# Fitting an antibody to a MoaD/ThiS family protein

An arginine projects from a helix of the target, a MoaD/ThiS family protein from an Alphaproteobacteria bacterium, placing a positive charge next to a phenylalanine. The starting antibody Fv covers this helix and the neighboring strands.

Target sequence: MATVRFTSALKRFLAAPPAEVAGATVGEALAAVFEARPALRGYVLDDQGALRRHVAVYIGGEAVRDRVKLSDPIGPEDDIYVFQALTGG

Starting antibody: VH: QVQLLESGGKLVKPGGSLRLSCAASGFTISDSDMIWIRQAPGKGLEWISYIFEIIDHKIYADSLMGRFTISRDNAKNSLYLQMNSLRTEDTAVYYCARDGEEPIDEDDTVGTLQHWGQGTLVTVSS VL: DIVMTQSPLSLPVTPGEPASISCRSSQSLVTPVGRILLEWYLQKPGQSPQLLIYLASNRFSGVPDRFSGSGSGTDFTLKISRVEAEDAGVYYCMQGMQLPFTFGGGTKVEIK

Structure prediction before any mutation:
Amino acid sequence: MATVRFTSALKRFLAAPPAEVAGATVGEALAAVFEARPALRGYVLDDQGALRRHVAVYIGGEAVRDRVKLSDPIGPEDDIYVFQALTGG
Amino acid sequence: QVQLLESGGKLVKPGGSLRLSCAASGFTISDSDMIWIRQAPGKGLEWISYIFEIIDHKIYADSLMGRFTISRDNAKNSLYLQMNSLRTEDTAVYYCARDGEEPIDEDDTVGTLQHWGQGTLVTVSS
Amino acid sequence: DIVMTQSPLSLPVTPGEPASISCRSSQSLVTPVGRILLEWYLQKPGQSPQLLIYLASNRFSGVPDRFSGSGSGTDFTLKISRVEAEDAGVYYCMQGMQLPFTFGGGTKVEIK
């Protein structure tokens, strides 16, 4: 199972414990997280289902390439990191 | 016992460079988000830089205009702030802080700035 | 950036008397799930800041119960029920709603 982790800055908004999830893509992994914690979706994704501009997602050490469809493949031992990448204004 | 110890603050002329260090003990520095915050003499607190626990992703205050770089050395359990092109308005006490997690129930935490170093004074003056 | 405004700027207090510090934010600090992302810090003379209150009203470990935080939305209050000499210093509120985290201008509590 892949593990999805959030930074302390994002965790201030709402509960975001590490989650072990199944899925073949980043999008499927995040969908599993949002099924358990629906409020996280609006902080991570826009209304079109793409990553919000100020959100970064990494698979291990590499940034997700497909910010729109979240089609990047994941494996069962991957660490997926979600955090705020830019200062807000 | 979590502790943070800043060092490296000194008098530097405008245009100069300086590297601040923050030695961490009681926790592994790569397991926490870390922050630099400064306080000009007689003034309030200003966030200046943030480094995420993973991947060394980094965010800076716009006012720094690319002059500062945050980094860490996991082998030394230390955080650094490289300051270049220093200006008189950079005169401040510089604190490192841990954005740690405080439990609020069995499955949940919230981030707080619960650990601060003692600060190190940087003076930029001709 | 979220602007944090504190009042009063200076607060002289007689030992044993209550003190009240106000903090206002330019935007709501309430998340959709009801968290209130407001923290209070005390900077004693010659020391670094220390956390007192998180989530607007939760006392951090070791903080005496004479400290209490309240408020929601954009208006927040820190109260000290009976001020002691060790409470002297500058109190800062901070918002954790978005980066950059921003602080109020500070309230200096002085013991008369």

All structures and binding changes here are computed predictions, not measurements. Numbering runs sequentially along each chain, without an antibody scheme. Antibody residues are labeled heavy-chain or light-chain, and each step modifies the best design so far.

Step 1. Light-chain p.Phe101Ser replaces a ring resting against target Ala9 and Arg12. The prediction for this swap is a setback. No reliable pose emerges, perhaps because serine is too small to support the arginine's long side chain.

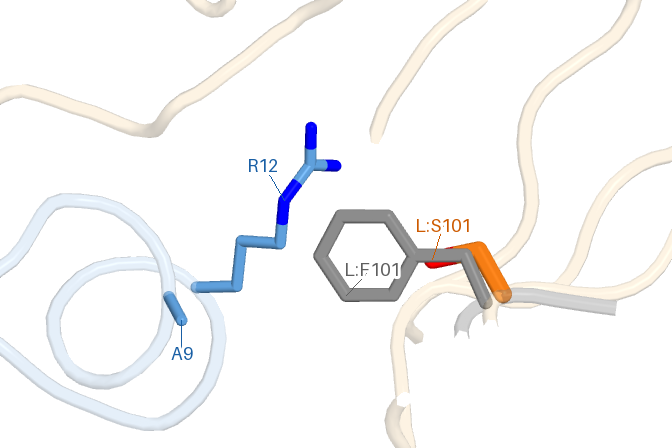
Light-chain p.Phe101Ser beside target Ala9 and Arg12, with the old side chain gray, the new one orange and target residues blue. Only one of the repeated predictions is pictured each time, with dashes for its possible hydrogen bonds; the description keeps to bonds found in a majority of the models.

Step 2. Light-chain p.Gly96Tyr adds a ring where glycine only grazes target Arg12 and Phe13. In this binder, the swap boosts predicted binding and is kept. The tyrosine lies against Arg12, probably filling spare space. Light-chain Pro32 gains target Phe13 and Leu14, although heavy-chain Asp99, Asp108 and Val110 lose contact with target Ser8, Ala15 and Arg12, respectively.

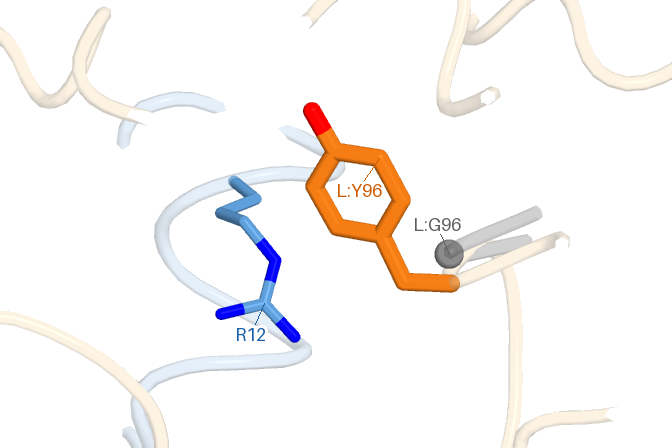
Light-chain p.Gly96Tyr beside target Arg12.

Step 3. Heavy-chain p.Gly111Ser changes a CDR-H3 glycine that now has no consistent target contact. Computed against the best design so far, the outcome is negative for binding. The variant has no dependable pose, and one guess is that the loop needs glycine's flexibility.

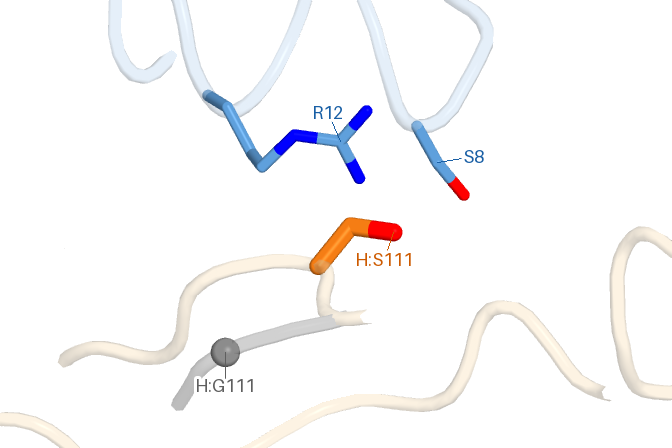
Heavy-chain p.Gly111Ser overlaid on the earlier design's pose, with target Ser8 and Arg12.

Step 4. Heavy-chain p.Val110Thr trades a methyl for a hydroxyl in a residue that left target Arg12 in step 2. The prediction is a large setback. The antibody cannot be placed confidently, and direct contacts do not explain why.

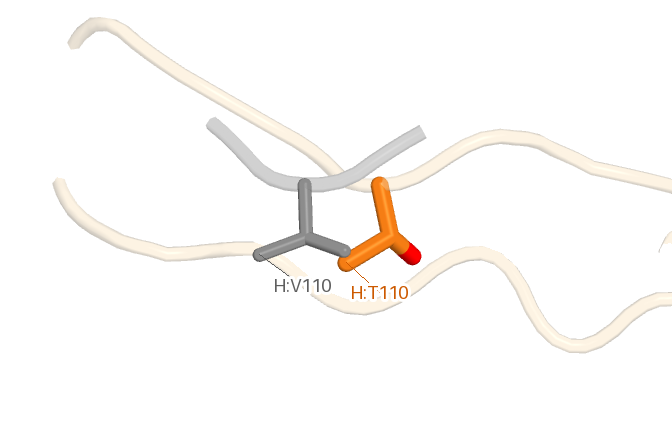
Heavy-chain p.Val110Thr, with no target residue close enough to draw.

Step 5. Heavy-chain p.Asp99Glu lengthens the CDR-H3 acid that forms a salt bridge with target Arg12. In this binder, the swap reduces predicted binding. Glutamate keeps the bridge and hydrogen-bonds to target Ser8, but the pose moves, costing contacts with target Ala85 and Thr87. The extra length may preserve the charge pair at the expense of the wider fit.

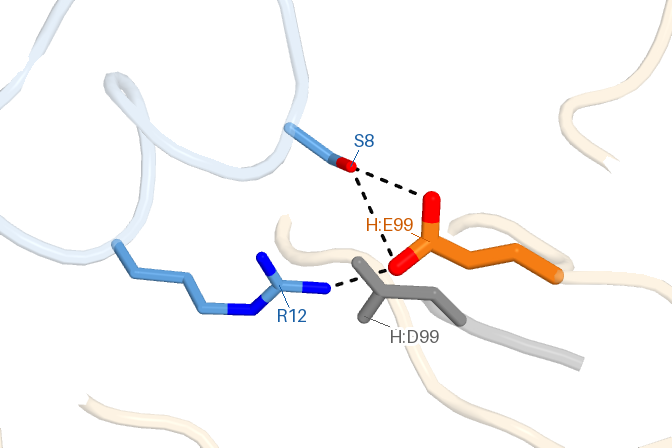
Heavy-chain p.Asp99Glu with target Ser8 and Arg12.

Step 6. Heavy-chain p.Phe52Tyr/p.Ile54Gln alters CDR-H2, where the phenylalanine touches target Thr7 and Phe83 and the isoleucine touches target Tyr81. Against the best design so far, the computed outcome is negative. No convincing pose appears. Added polarity may suit this aromatic patch poorly, though this step cannot separate the swaps.

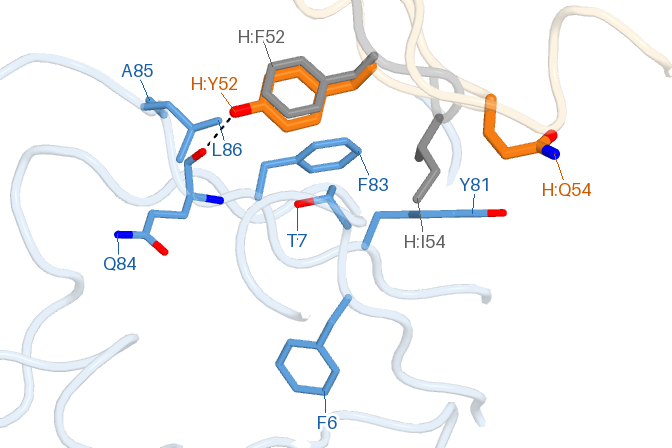
Heavy-chain p.Phe52Tyr/p.Ile54Gln with target residues including Thr7, Tyr81 and Phe83.

Step 7. Heavy-chain p.Glu101Asp shortens an acid that pairs with target Lys11 in the starting design but currently lacks a stable partner. The prediction is a neutral change, so glutamate stays. Aspartate also makes no lasting contact, which probably explains the indifference.

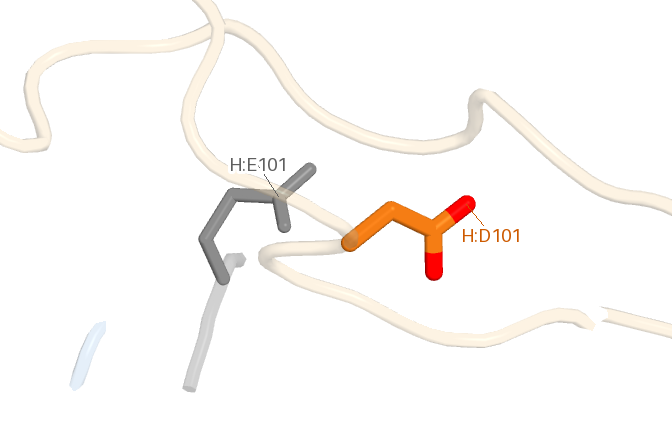
Heavy-chain p.Glu101Asp, with no target residue in drawing range.

Step 8. Light-chain p.Thr31Val/p.Pro32Thr changes CDR-L1. The threonine touches target Phe13 and hydrogen-bonds to its backbone, while the proline rests on target Phe13 and Leu14. Here the pair reduces predicted binding. The pose is uncertain, but valine lacks the bonding hydroxyl and losing proline may loosen the loop, so either swap could contribute.

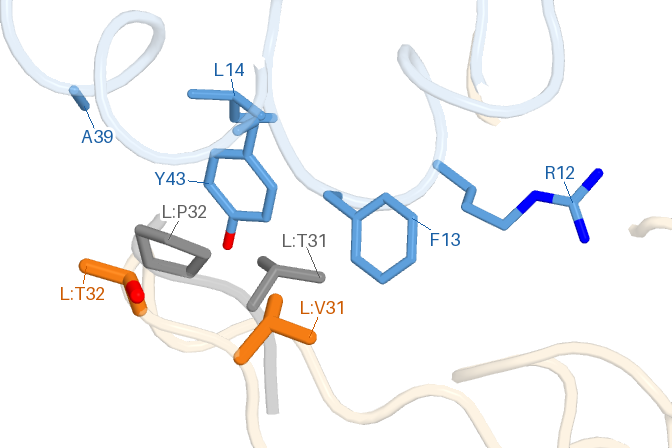
Light-chain p.Thr31Val/p.Pro32Thr with target residues including Phe13, Leu14 and Tyr43.

Step 9. Heavy-chain p.Asp99Ala removes the carboxylate paired with target Arg12. Computed against the best design so far, the outcome is strongly negative. No trustworthy pose remains, plausibly because the enclosed arginine loses a neutralizing partner.

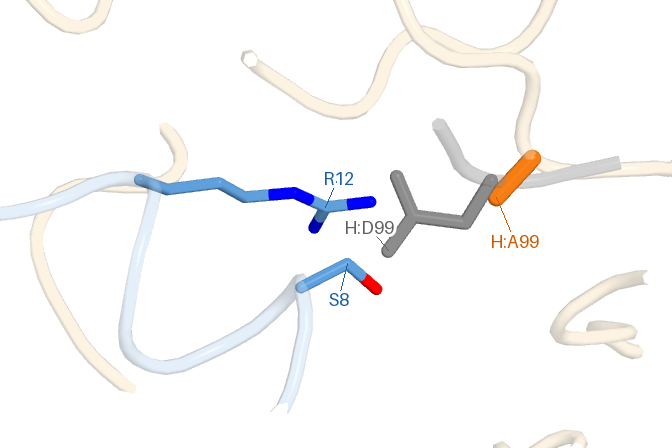
Heavy-chain p.Asp99Ala with target Ser8 and Arg12.

Step 10. Heavy-chain p.Asp99Ser offers target Arg12 a hydroxyl in place of that same salt bridge. The prediction is a large setback. The pose is again unresolved. Since alanine and serine both fare worse than glutamate, charge appears to matter most here, followed by length.

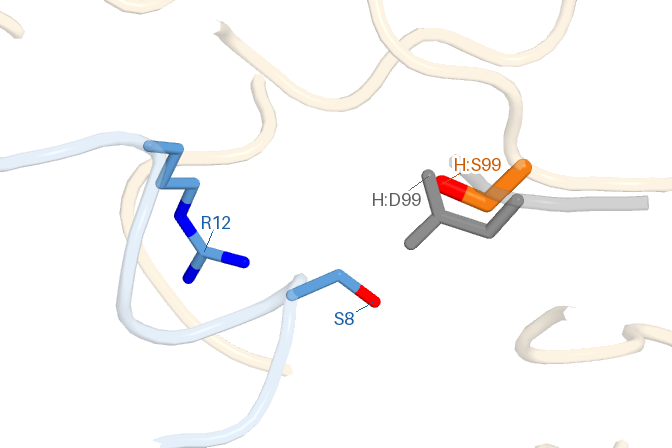
Heavy-chain p.Asp99Ser with target Ser8 and Arg12.

Step 11. Light-chain p.Pro100Arg replaces a CDR-L3 proline lying against target Thr87. In this binder, the swap boosts predicted binding and is carried forward. The new arginine has no consistent target contact, but the antibody repositions: heavy-chain Asp33 hydrogen-bonds to target Ser8 and light-chain Leu99 meets target Ala9, while hydrogen bonds to target Gln84 and Ala85 disappear. The benefit seems indirect, perhaps from freeing the loop's backbone.

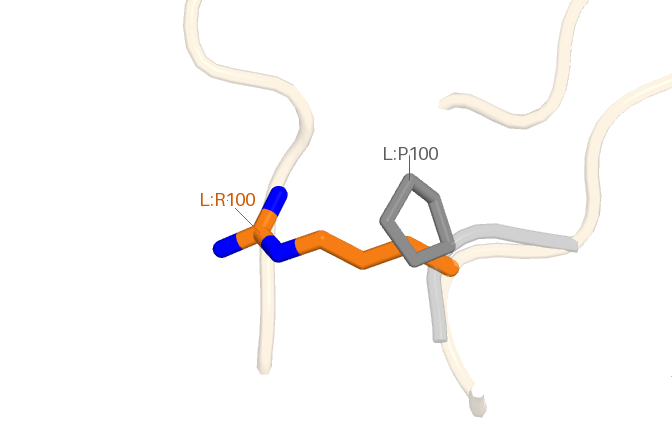
Light-chain p.Pro100Arg, with the old binder overlaid on the new pose and no target residue near enough to draw.

Step 12. Heavy-chain p.Gly111Ser returns in the updated design, where the glycine still lacks a regular target partner. Against the best design so far, the computed outcome is strongly negative. There is no reliable pose to interpret, but the repeat suggests a constraint on loop shape or space.

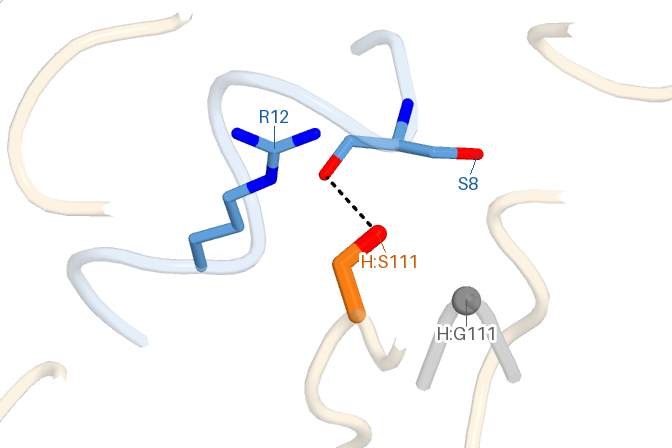
Heavy-chain p.Gly111Ser with target Ser8 and Arg12.

Step 13. Heavy-chain p.Ile54Gly/light-chain p.Met97Tyr removes a side chain touching target Tyr81 and puts a ring where methionine meets target Phe13. The prediction is a large improvement, and both swaps stay. The glycine only brushes Tyr81, while the new tyrosine sits against Phe13. In the shifted pose, heavy-chain Tyr50 and Phe52 gain target Phe83 and Phe6, respectively, though losses include the salt bridge from heavy-chain Glu101 to target Lys11. Less bulk may let CDR-H2 settle closer, and the aromatic pairing may help, but neither swap is tested alone.

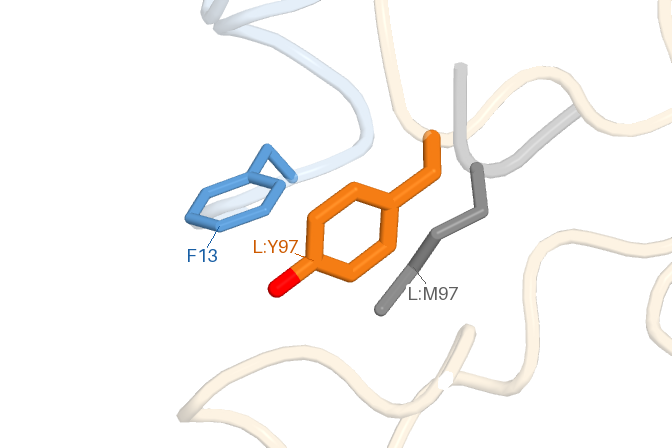
Light-chain p.Met97Tyr beside target Phe13.

Step 14. Heavy-chain p.His57Tyr/p.Gly111Ser changes a histidine that hydrogen-bonds to target Tyr58 and touches target Phe83, along with the glycine that has no steady partner. Here the pair sharply reduces predicted binding. Tyrosine touches target Phe83 and Ala85 but gives up Tyr58, and serine skims target Ser8. The pose moves, undoing the packing gained in step 13. Given the serine's earlier results, the tyrosine cannot be singled out.

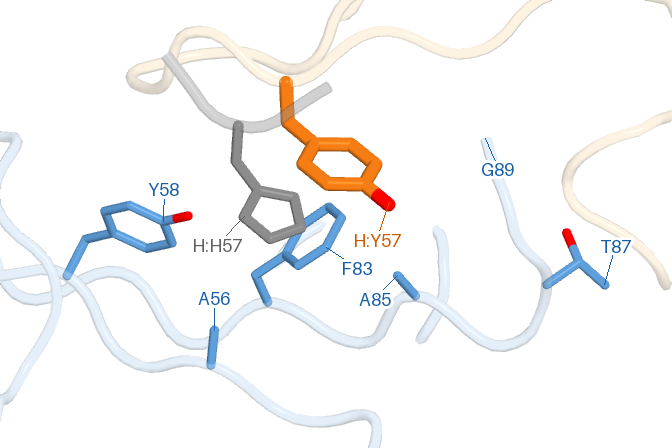
Heavy-chain p.His57Tyr with target residues including Tyr58, Phe83 and Ala85.

Step 15. Heavy-chain p.Phe52Tyr/light-chain p.Phe101Tyr adds a hydroxyl to each ring. The first nestles among target Phe6, Thr7, Tyr81, Val82 and Phe83, and the second touches target Arg12. Computed against the best design so far, the outcome is strongly negative. The tyrosines hydrogen-bond to the target's Gln84 backbone and Arg12, respectively, but the heavy-chain ring loses Phe6, Tyr81 and Val82 as the pose shifts. The new bonds apparently cannot repay the lost packing.

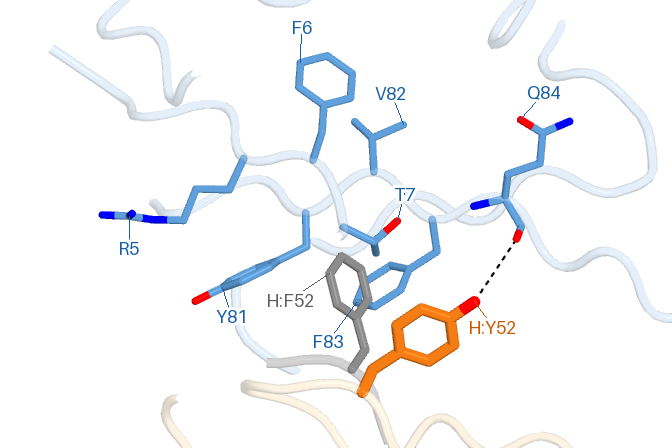
Heavy-chain p.Phe52Tyr with target residues including Thr7, Phe83 and Gln84.

Step 16. Heavy-chain p.Phe52Tyr now comes alone, changing the ring set among target Phe6, Thr7 and Tyr81 through Phe83. The prediction is a large setback. Tyrosine retains only Thr7 and Phe83, and the altered pose breaks a salt bridge between heavy-chain Glu53 and target Lys11. This hydroxyl is enough to do the damage, probably because the snug, largely nonpolar site cannot accommodate it.

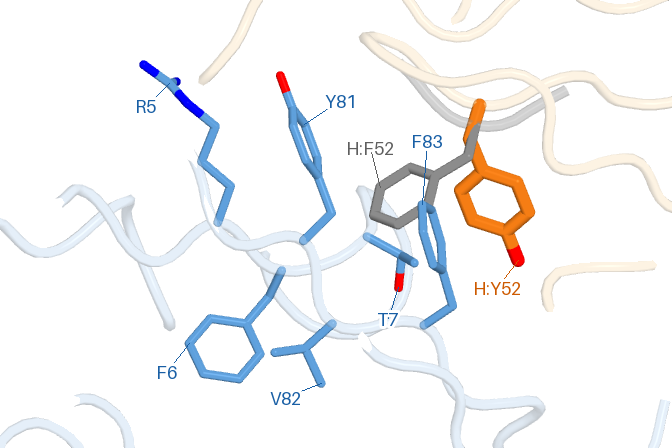
Heavy-chain p.Phe52Tyr with target residues including Phe6, Thr7, Tyr81 and Phe83.

Step 17. Light-chain p.Leu37Met/p.Tyr96Arg replaces a leucine touching target Arg12 and Phe13, and a tyrosine holding Arg12 through packing and a backbone hydrogen bond. In this binder, the pair greatly reduces predicted binding. No clear pose emerges. A positive charge beside target Arg12 may repel it, although the methionine could also contribute.

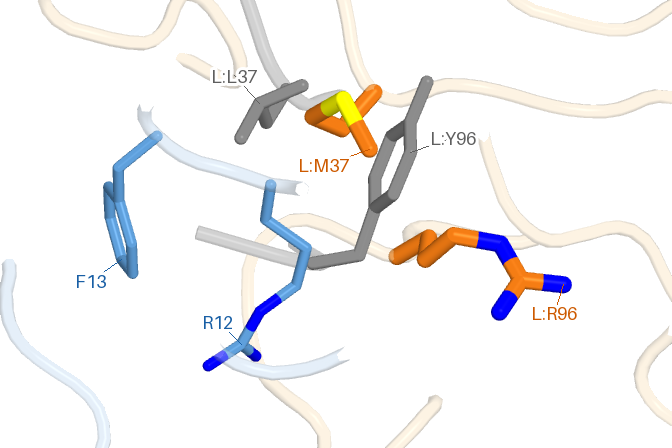
Light-chain p.Leu37Met/p.Tyr96Arg with target Arg12 and Phe13.

The best design overall comes from step 13 and carries heavy-chain p.Ile54Gly with light-chain p.Gly96Tyr/p.Met97Tyr/p.Pro100Arg. Its predicted binding is far better than the starting antibody's, with moderate confidence in the modeled interface.

Final antibody: VH: QVQLLESGGKLVKPGGSLRLSCAASGFTISDSDMIWIRQAPGKGLEWISYIFEGIDHKIYADSLMGRFTISRDNAKNSLYLQMNSLRTEDTAVYYCARDGEEPIDEDDTVGTLQHWGQGTLVTVSS VL: DIVMTQSPLSLPVTPGEPASISCRSSQSLVTPVGRILLEWYLQKPGQSPQLLIYLASNRFSGVPDRFSGSGSGTDFTLKISRVEAEDAGVYYCMQYYQLRFTFGGGTKVEIK

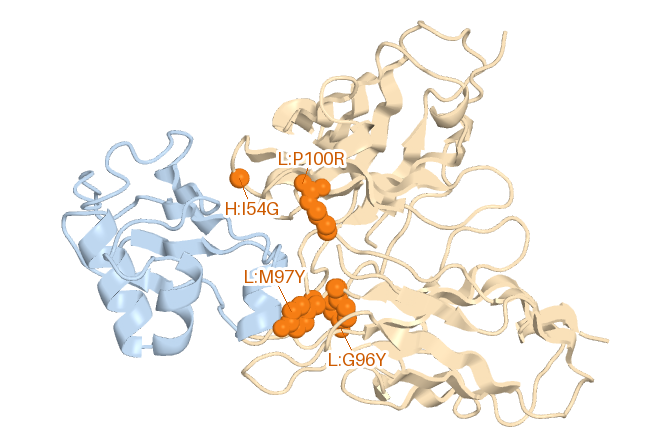
The whole final complex, with the target pale blue, the antibody pale orange and side chains that differ from the start as orange spheres.

The predictions favor a binder that surrounds target Arg12 with a short acid at heavy-chain 99 and aromatic rings at light-chain 96 and 101. Next door, target Phe13 and Leu14 take mostly hydrophobic cover from light-chain Pro32, Val33, Leu37 and Tyr97. Light-chain Thr31 and heavy-chain Asp33 supply hydrogen bonds to the target's Phe13 backbone and Ser8. On the strands, the favored arrangement has phenylalanine at heavy-chain 52 against target Phe6, Tyr81 and Phe83, with heavy-chain His57 reaching target Tyr58.

The predictions argue against neutralizing or lengthening heavy-chain Asp99, adding a hydroxyl to heavy-chain Phe52 and, less certainly, placing positive charge beside target Arg12. They also favor keeping heavy-chain Val110 and Gly111, which seem to support the interface without steadily touching the target.